Researcher: A lone tryptophan sits on a loop at the edge of the binding site on our target, a DUF3465 domain-containing protein from an Acetobacteraceae bacterium.

The target sequence is MAVEMPANCDNSAFLKEEASNAQNYFQRRAPDMPVHICGEVTRTFPAKKTRSGRHFYFLLNIVPHKAIRIVVNLDEMQNHRPYIRVGDRVEVQGRYYYDNPHSQGVDWTHHGTSQKWGWPGFVAVNGQKFD

The starting 64-residue minibinder is RQDDPDDEENIVLGFLTFFEQNGVTTDEQFDAAFDEGMRPKDDETRRRNRRAVLAAFERVRAAA

Predicted starting complex, target first:
Amino acid sequence: MAVEMPANCDNSAFLKEEASNAQNYFQRRAPDMPVHICGEVTRTFPAKKTRSGRHFYFLLNIVPHKAIRIVVNLDEMQNHRPYIRVGDRVEVQGRYYYDNPHSQGVDWTHHGTSQKWGWPGFVAVNGQKFD
Amino acid sequence: RQDDPDDEENIVLGFLTFFEQNGVTTDEQFDAAFDEGMRPKDDETRRRNRRAVLAAFERVRAAA
Repeated sequence: MAVEMPANCDNSAFLKEEASNAQNYFQRRAPDMPVHICGEVTRTFPAKKTRSGRHFYFLLNIVPHKAIRIVVNLDEMQNHRPYIRVGDRVEVQGRYYYDNPHSQGVDWTHHGTSQKWGWPGFVAVNGQKFD
Repeated sequence: RQDDPDDEENIVLGFLTFFEQNGVTTDEQFDAAFDEGMRPKDDETRRRNRRAVLAAFERVRAAA
């Protein structure tokens, strides 16, 4: 079955995938999945230099009491870097990874693909897209 | 994965996010969640990360 990046924000599809991962991660590592989610920023964290670039992190509340960690590789942003604050409305396409309930999130929130990841992503802040 | 899942700051952030979302506020809840999350790691890694995660947990709890 072919997996496709959802064309529109679909928090319900994400939540179904997370629920499945929570039940199954003991048996095998869940495959990374393209996701398209949206919500409100509830917390940000200082940017940090890593081996793959300078990363910015925030929590995106997609339904009441459910936030997911978003990873933005600032060095991948083509023209302008997003400025993201608590209270901003954010829409994300990216790569959902799940290791266990304490180690999950959405990365690859930028243009481009690789041999192992075929879906470009983006982050849109209050309607302004960055990729 | 673009971030390093073994980086201490990333581990701390992951646990703090989990604690917030699941209402983890007591020492017993902390131990249960931490032990489950670090189950596949060796003892040295568990001890080192426990110190960092616990310090962060206590800091958040004291500020509440």

How do they meet?

Modeller: All structures and outcomes here are computed predictions, not measurements. The binder's N-terminal loop reaches that tryptophan, W108, and its neighbour D107. Helix 1 crosses target strands bearing R43, K48 and R69, and also touches the target loop holding P101 and H102.

Researcher: What does Q2E+Q21N+Q29E do?

Modeller: It ranks better and becomes the incumbent. In the N-terminal loop, E2 keeps glutamine's hydrogen bonds, despite bringing a negative charge near target D107. On helix 1, the shorter N21 still bonds to the target's A67 backbone and now rests against K66. Position 29 has no steady partner. The contacts don't clearly explain the gain.

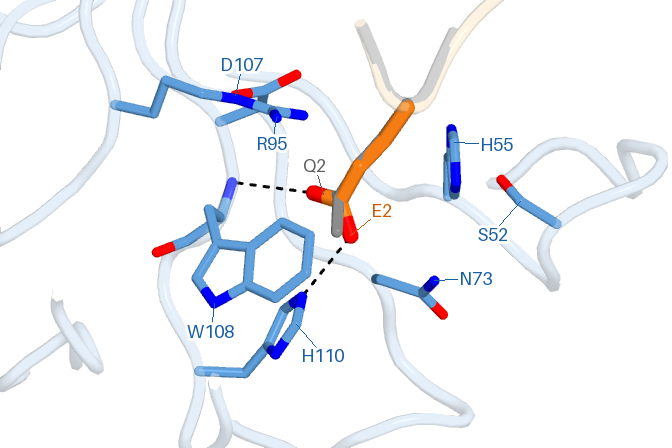
Q2E near target S52, D107, W108 and H110, with the old side chain gray, the new one orange and target residues blue. Throughout, dashed lines are the polar contacts of just the one model drawn; the text follows the consensus of the predictions, so the two can differ.

Researcher: And E2A+E9V+R39Q?

Modeller: Predicted binding is weaker, so the incumbent stays. Alanine gives up position 2's hydrogen bonds to target S52, D107, W108 and H110, which may loosen the loop. V9 on helix 1 leans on target K48, and Q39, in a loop, only grazes the target.

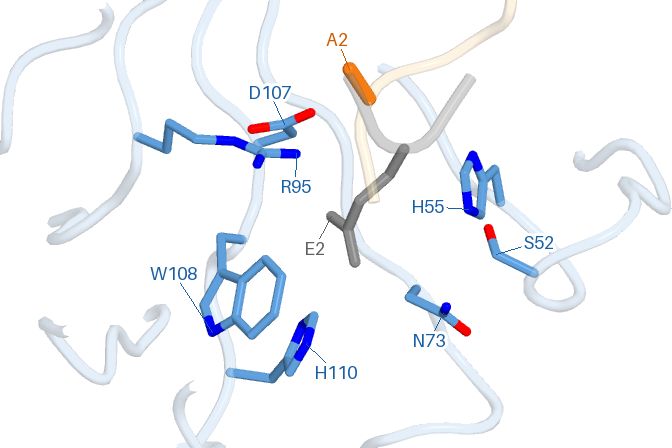
E2A beside target S52, D107, W108 and H110.

Researcher: How does R1S+N10E+F18W fare?

Modeller: It ranks far worse. Serine loses R1's salt bridge to target D99 and hydrogen bond to S103. On helix 1, E10 gains salt bridges to target K48 and R69, while W18 keeps phenylalanine's partners, P101 and H102. The lost arginine or the added bulk could be responsible.

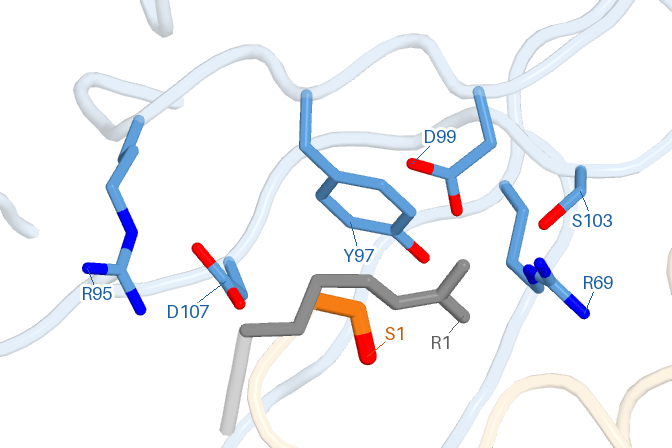
R1S with target Y97, D99 and S103.

Researcher: What about D3Y+F15L+N21L?

Modeller: This candidate is expected to be a far weaker binder, and has no reliable pose to inspect. Beforehand, loop residue D3 only brushes the target, F15 on helix 1 lies against target H102, and N21 bonds to the A67 backbone. Leucine offers neither a ring nor a polar side chain, which may matter.

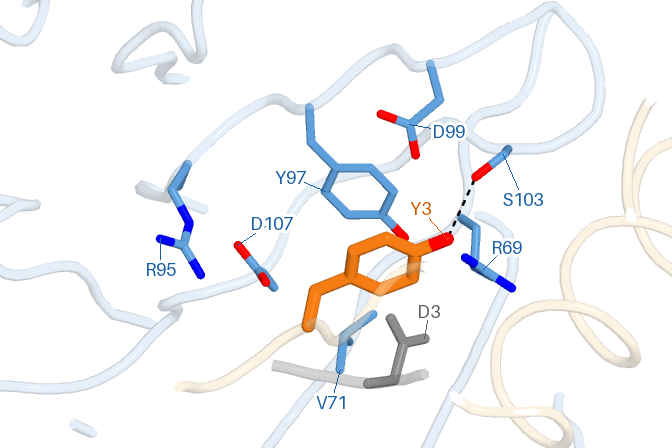
D3Y near target R69, V71 and Y97.

Researcher: Suppose the charges are kept, with E2D+D3E+R39K?

Modeller: That is predicted to bind more weakly. The shorter D2 finds a salt bridge to target R95 but loses S52, W108 and H110. The longer E3 gains hydrogen bonds to target H55 and Y57, and K39 stays unengaged. Side-chain length may count alongside charge in this loop.

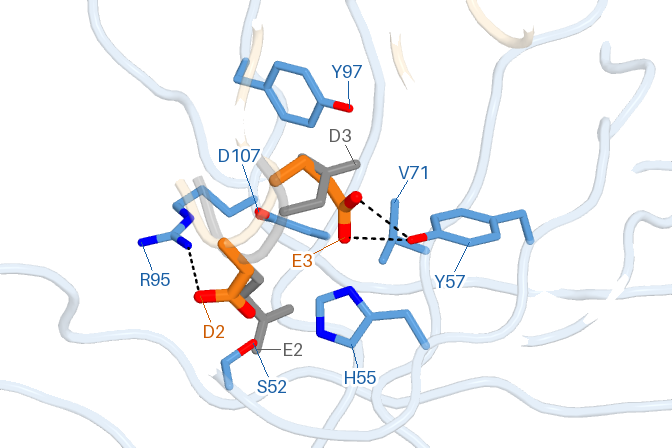
E2D+D3E among target S52, H55, Y57 and R95.

Researcher: What comes of F15Y+T25I+G37A?

Modeller: It ranks far better, and these swaps join the incumbent. Y15 keeps the ring against target H102 and adds a hydrogen bond to it. Neither loop residue I25 nor A37 holds a steady contact, though alanine could stabilize helix 2. Elsewhere, E2 gains hydrogen bonds to target H55 and N73, and D3 pairs with R69. No single swap can claim the gain.

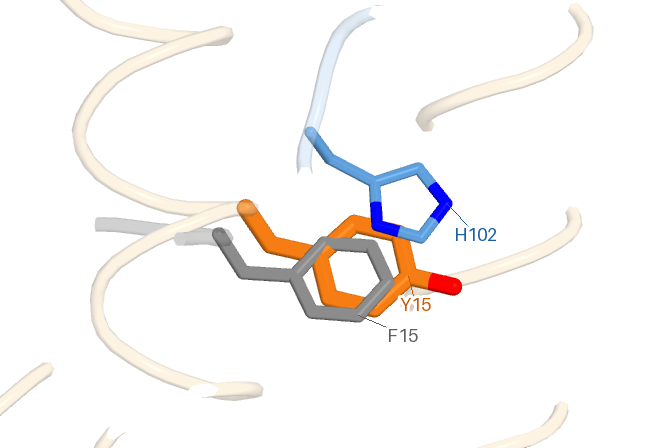
F15Y beside target H102.

Researcher: Where does N10Y+Y15Q+N21Q land?

Modeller: It ranks worse than the new incumbent. Y10 reaches target Y97 and S103 but drops asparagine's hydrogen bond to K48. Q15 scarcely meets target H102, and Q21 bonds to K66 instead of A67. Binder D3 also loses its salt bridge. Removing the ring at 15 is one plausible cost.

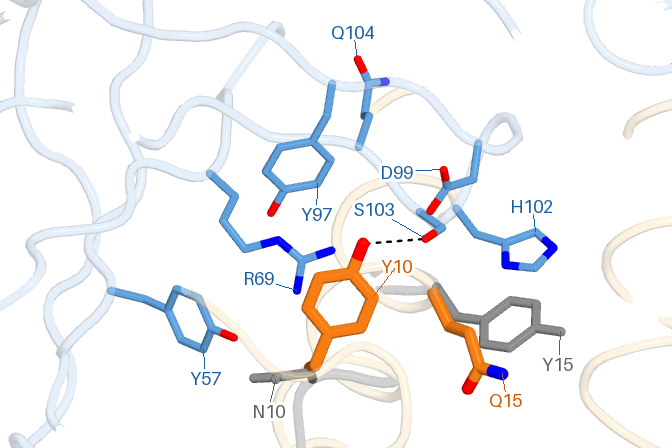
N10Y+Y15Q with target R69, Y97, H102 and S103.

Researcher: And N10W+Y15N+R61W?

Modeller: Those swaps are expected to hurt greatly. W10 spreads over target Y57, R69, Y97 and S103, while W61 on helix 3 settles against target A22, Y25 and P101. N15 hydrogen-bonds to target H102 without tyrosine's packing. D3's salt bridge goes again, so a large ring at 10 may disturb the neighbouring polar contacts.

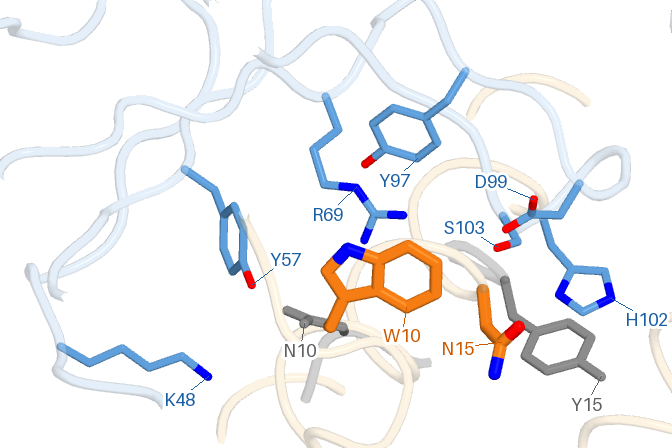
N10W+Y15N with target Y57, R69, Y97 and H102.

Researcher: What happens with I11V+F18Y+F34Y?

Modeller: It ranks about the same, and the incumbent stands. Position 11 on helix 1 has no steady partner either way. Y18 still meets target P101 and H102, and Y34 on helix 2 still meets F45. The added hydroxyls seem tolerated but find no bonds to the target.

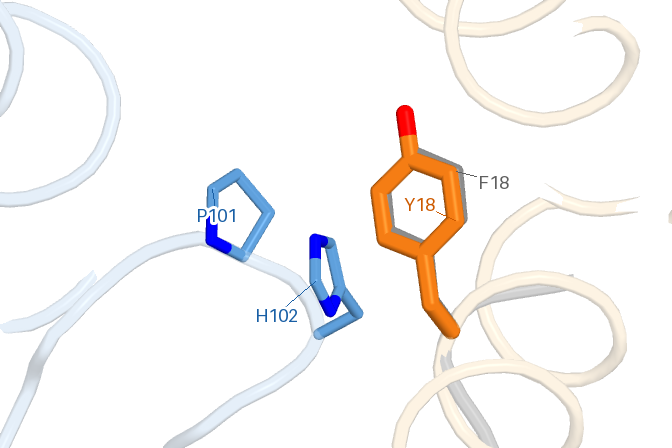
F18Y against target P101 and H102.

Researcher: How about D3S+Y15R+F30E?

Modeller: Predicted binding is much weaker, with no trustworthy pose. The swaps remove D3's charge beside target R69, Y15's ring at H102, and the helix 2 phenylalanine covering R43 and L59. A charge facing leucine is plausibly costly, but any of these could contribute.

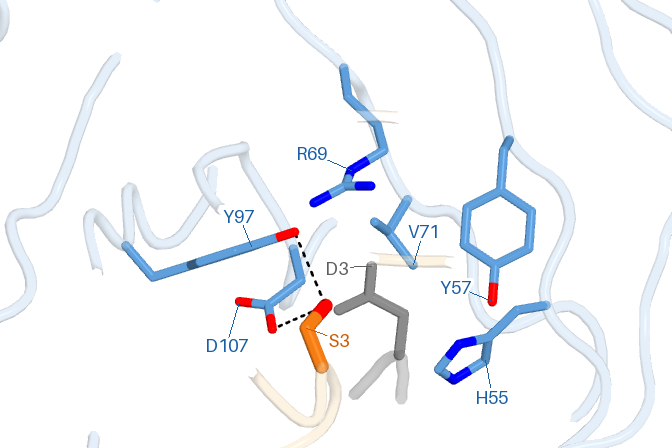
D3S near target Y57, R69, V71 and Y97.

Researcher: What of E2S+T17W+R61W?

Modeller: It ranks far worse, and the binder shifts on the target. S2 holds none of glutamate's contacts. On helix 1, W17 meets target L59 and Q104, where threonine touches A67, and W61 lies against target A22, F26 and P101. The added bulk may displace the binder, or the loosened loop may let it slide.

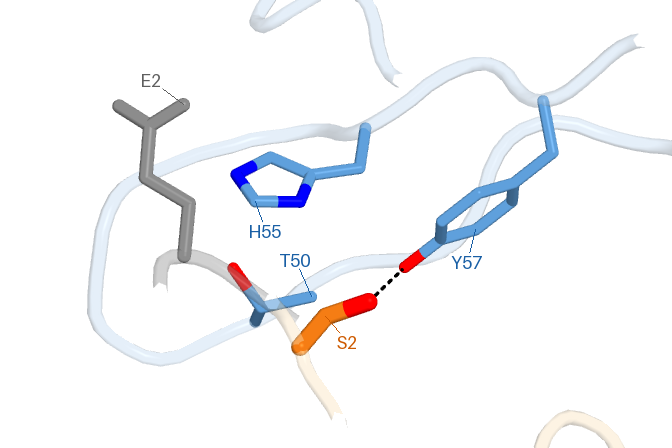
E2S near target T50, H55 and Y57, with the old binder overlaid on the new pose.

Researcher: And E2Q+N10D+Y15F?

Modeller: Predicted binding is essentially unchanged, so the incumbent remains. Q2 loses glutamate's network and merely brushes target S103. F15 keeps the packing on target H102 without the hydrogen bond. D10 forms salt bridges with target K48 and R69, perhaps compensating. Evidently neither E2 nor the hydroxyl at 15 is indispensable in this combination.

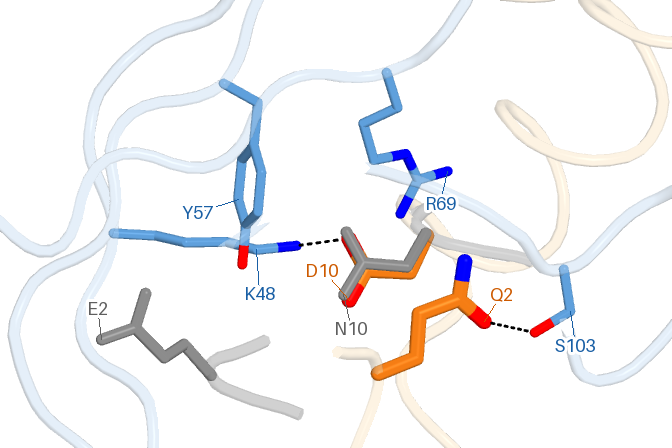
E2Q+N10D with target K48, R69 and S103, the old binder overlaid on the new pose.

Researcher: What does E2L+D27A+F57K give?

Modeller: An expected weaker binder. Leucine abandons position 2's hydrogen bonds. On helix 2, A27 keeps a backbone bond to target R43 but loses the salt bridge. On helix 3, lysine gives up binder F57's packing on target P101 and H102. Each swap removes something plausibly useful.

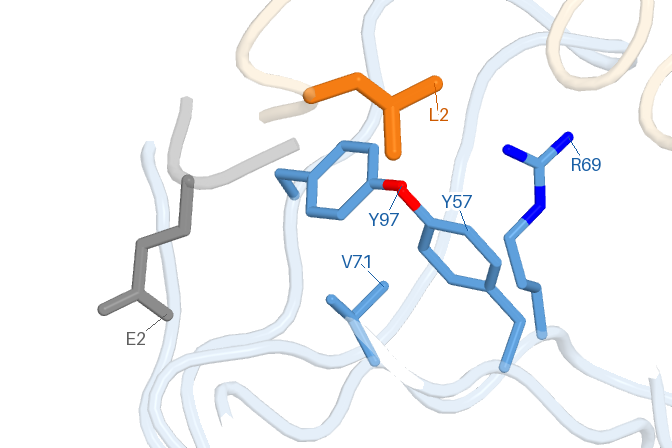
E2L near target Y57, R69, V71 and Y97, with the old binder overlaid on the new pose.

Researcher: How does N21T+D27Q+D31Y compare?

Modeller: It ranks far worse, and its placement is uncertain. In the incumbent, D27 and D31 on helix 2 both pair with target R43, so neutralizing them may leave that arginine poorly matched. Threonine may also be too short for N21's bond to the target's A67 backbone.

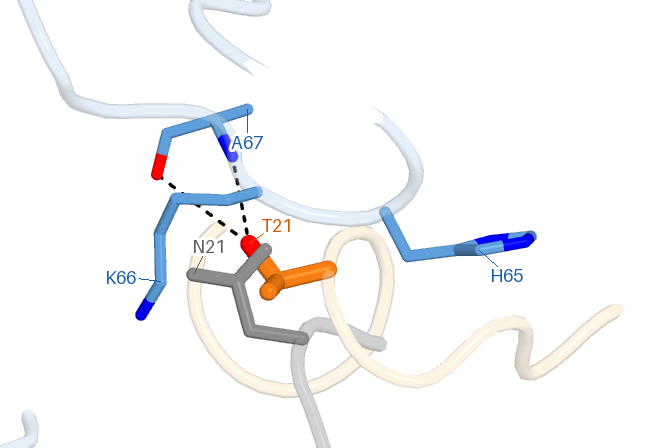
N21T beside target H65, K66 and A67.

Researcher: What about R1Q+E20P+F30L?

Modeller: The candidate is predicted to bind far more weakly, with no dependable pose. It removes the charges through which R1 meets target D99 and E20 meets R43, and shrinks F30 over L59. Proline, lacking a backbone NH, could also distort helix 1.

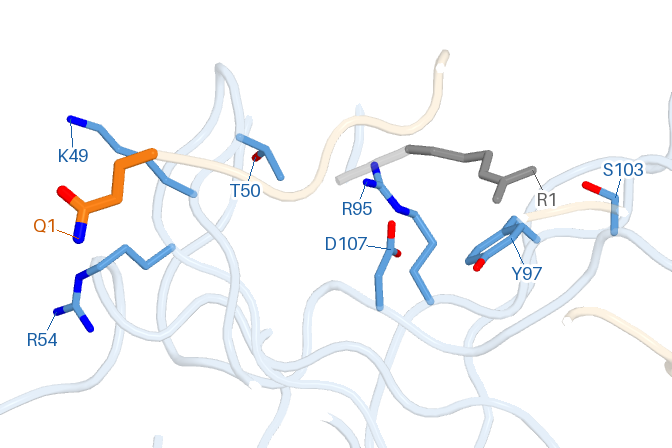
R1Q near target Y97, S103 and D107, with the variant overlaid on the earlier pose.

Researcher: And D3V+T17W+N21D?

Modeller: These are expected to hurt badly, and the pose is again unresolved. Valine cannot replace D3's salt bridge to target R69. Tryptophan may crowd T17's spot against target A67, while aspartate lacks the amide hydrogens that N21 probably donates to that backbone.

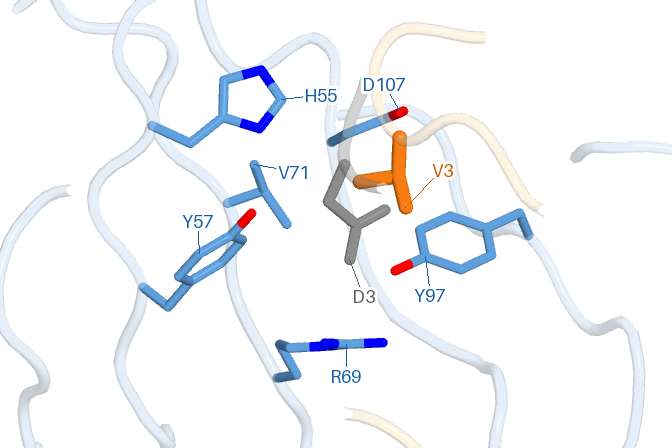
D3V among target Y57, R69, V71 and Y97.

Researcher: Which design comes out on top?

Modeller: The incumbent, carrying Q2E+F15Y+Q21N+T25I+Q29E+G37A. It ranks far better than the start and has a confidently predicted interface.

Its sequence is REDDPDDEENIVLGYLTFFENNGVITDEEFDAAFDEAMRPKDDETRRRNRRAVLAAFERVRAAA

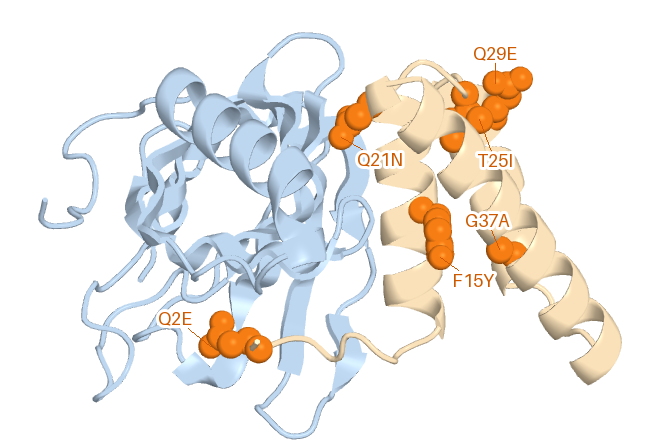
The final complex, with the target pale blue, the binder pale orange and side chains differing from the start as orange spheres.

Researcher: So what does this target want?

Modeller: The predictions favor a polar N-terminal loop: R1 facing target D99, E2 hydrogen-bonding around S52, D107 and H110, and D3 paired with R69. Along the target's basic strands, they favor acids at binder 7 and 9 for K48 and at 20, 27 and 31 for R43. Compact polar residues suit position 10, asparagine or aspartate between K48 and R69, and position 21, asparagine at the A67 backbone.

They also favor aromatic rings at binder 15, 18 and 57 around target P101 and H102, at 30 over L59, and at 34 against F45. Tyrosine and phenylalanine both appear acceptable at 15, 18 and 34.

Every swap comes in a group, so individual preferences are inferences. With that caution, the predictions argue against removing those rings, neutralizing the salt bridges, putting proline in helix 1, or adding bulky aromatics at 10 and 17, even where they touch more of the target.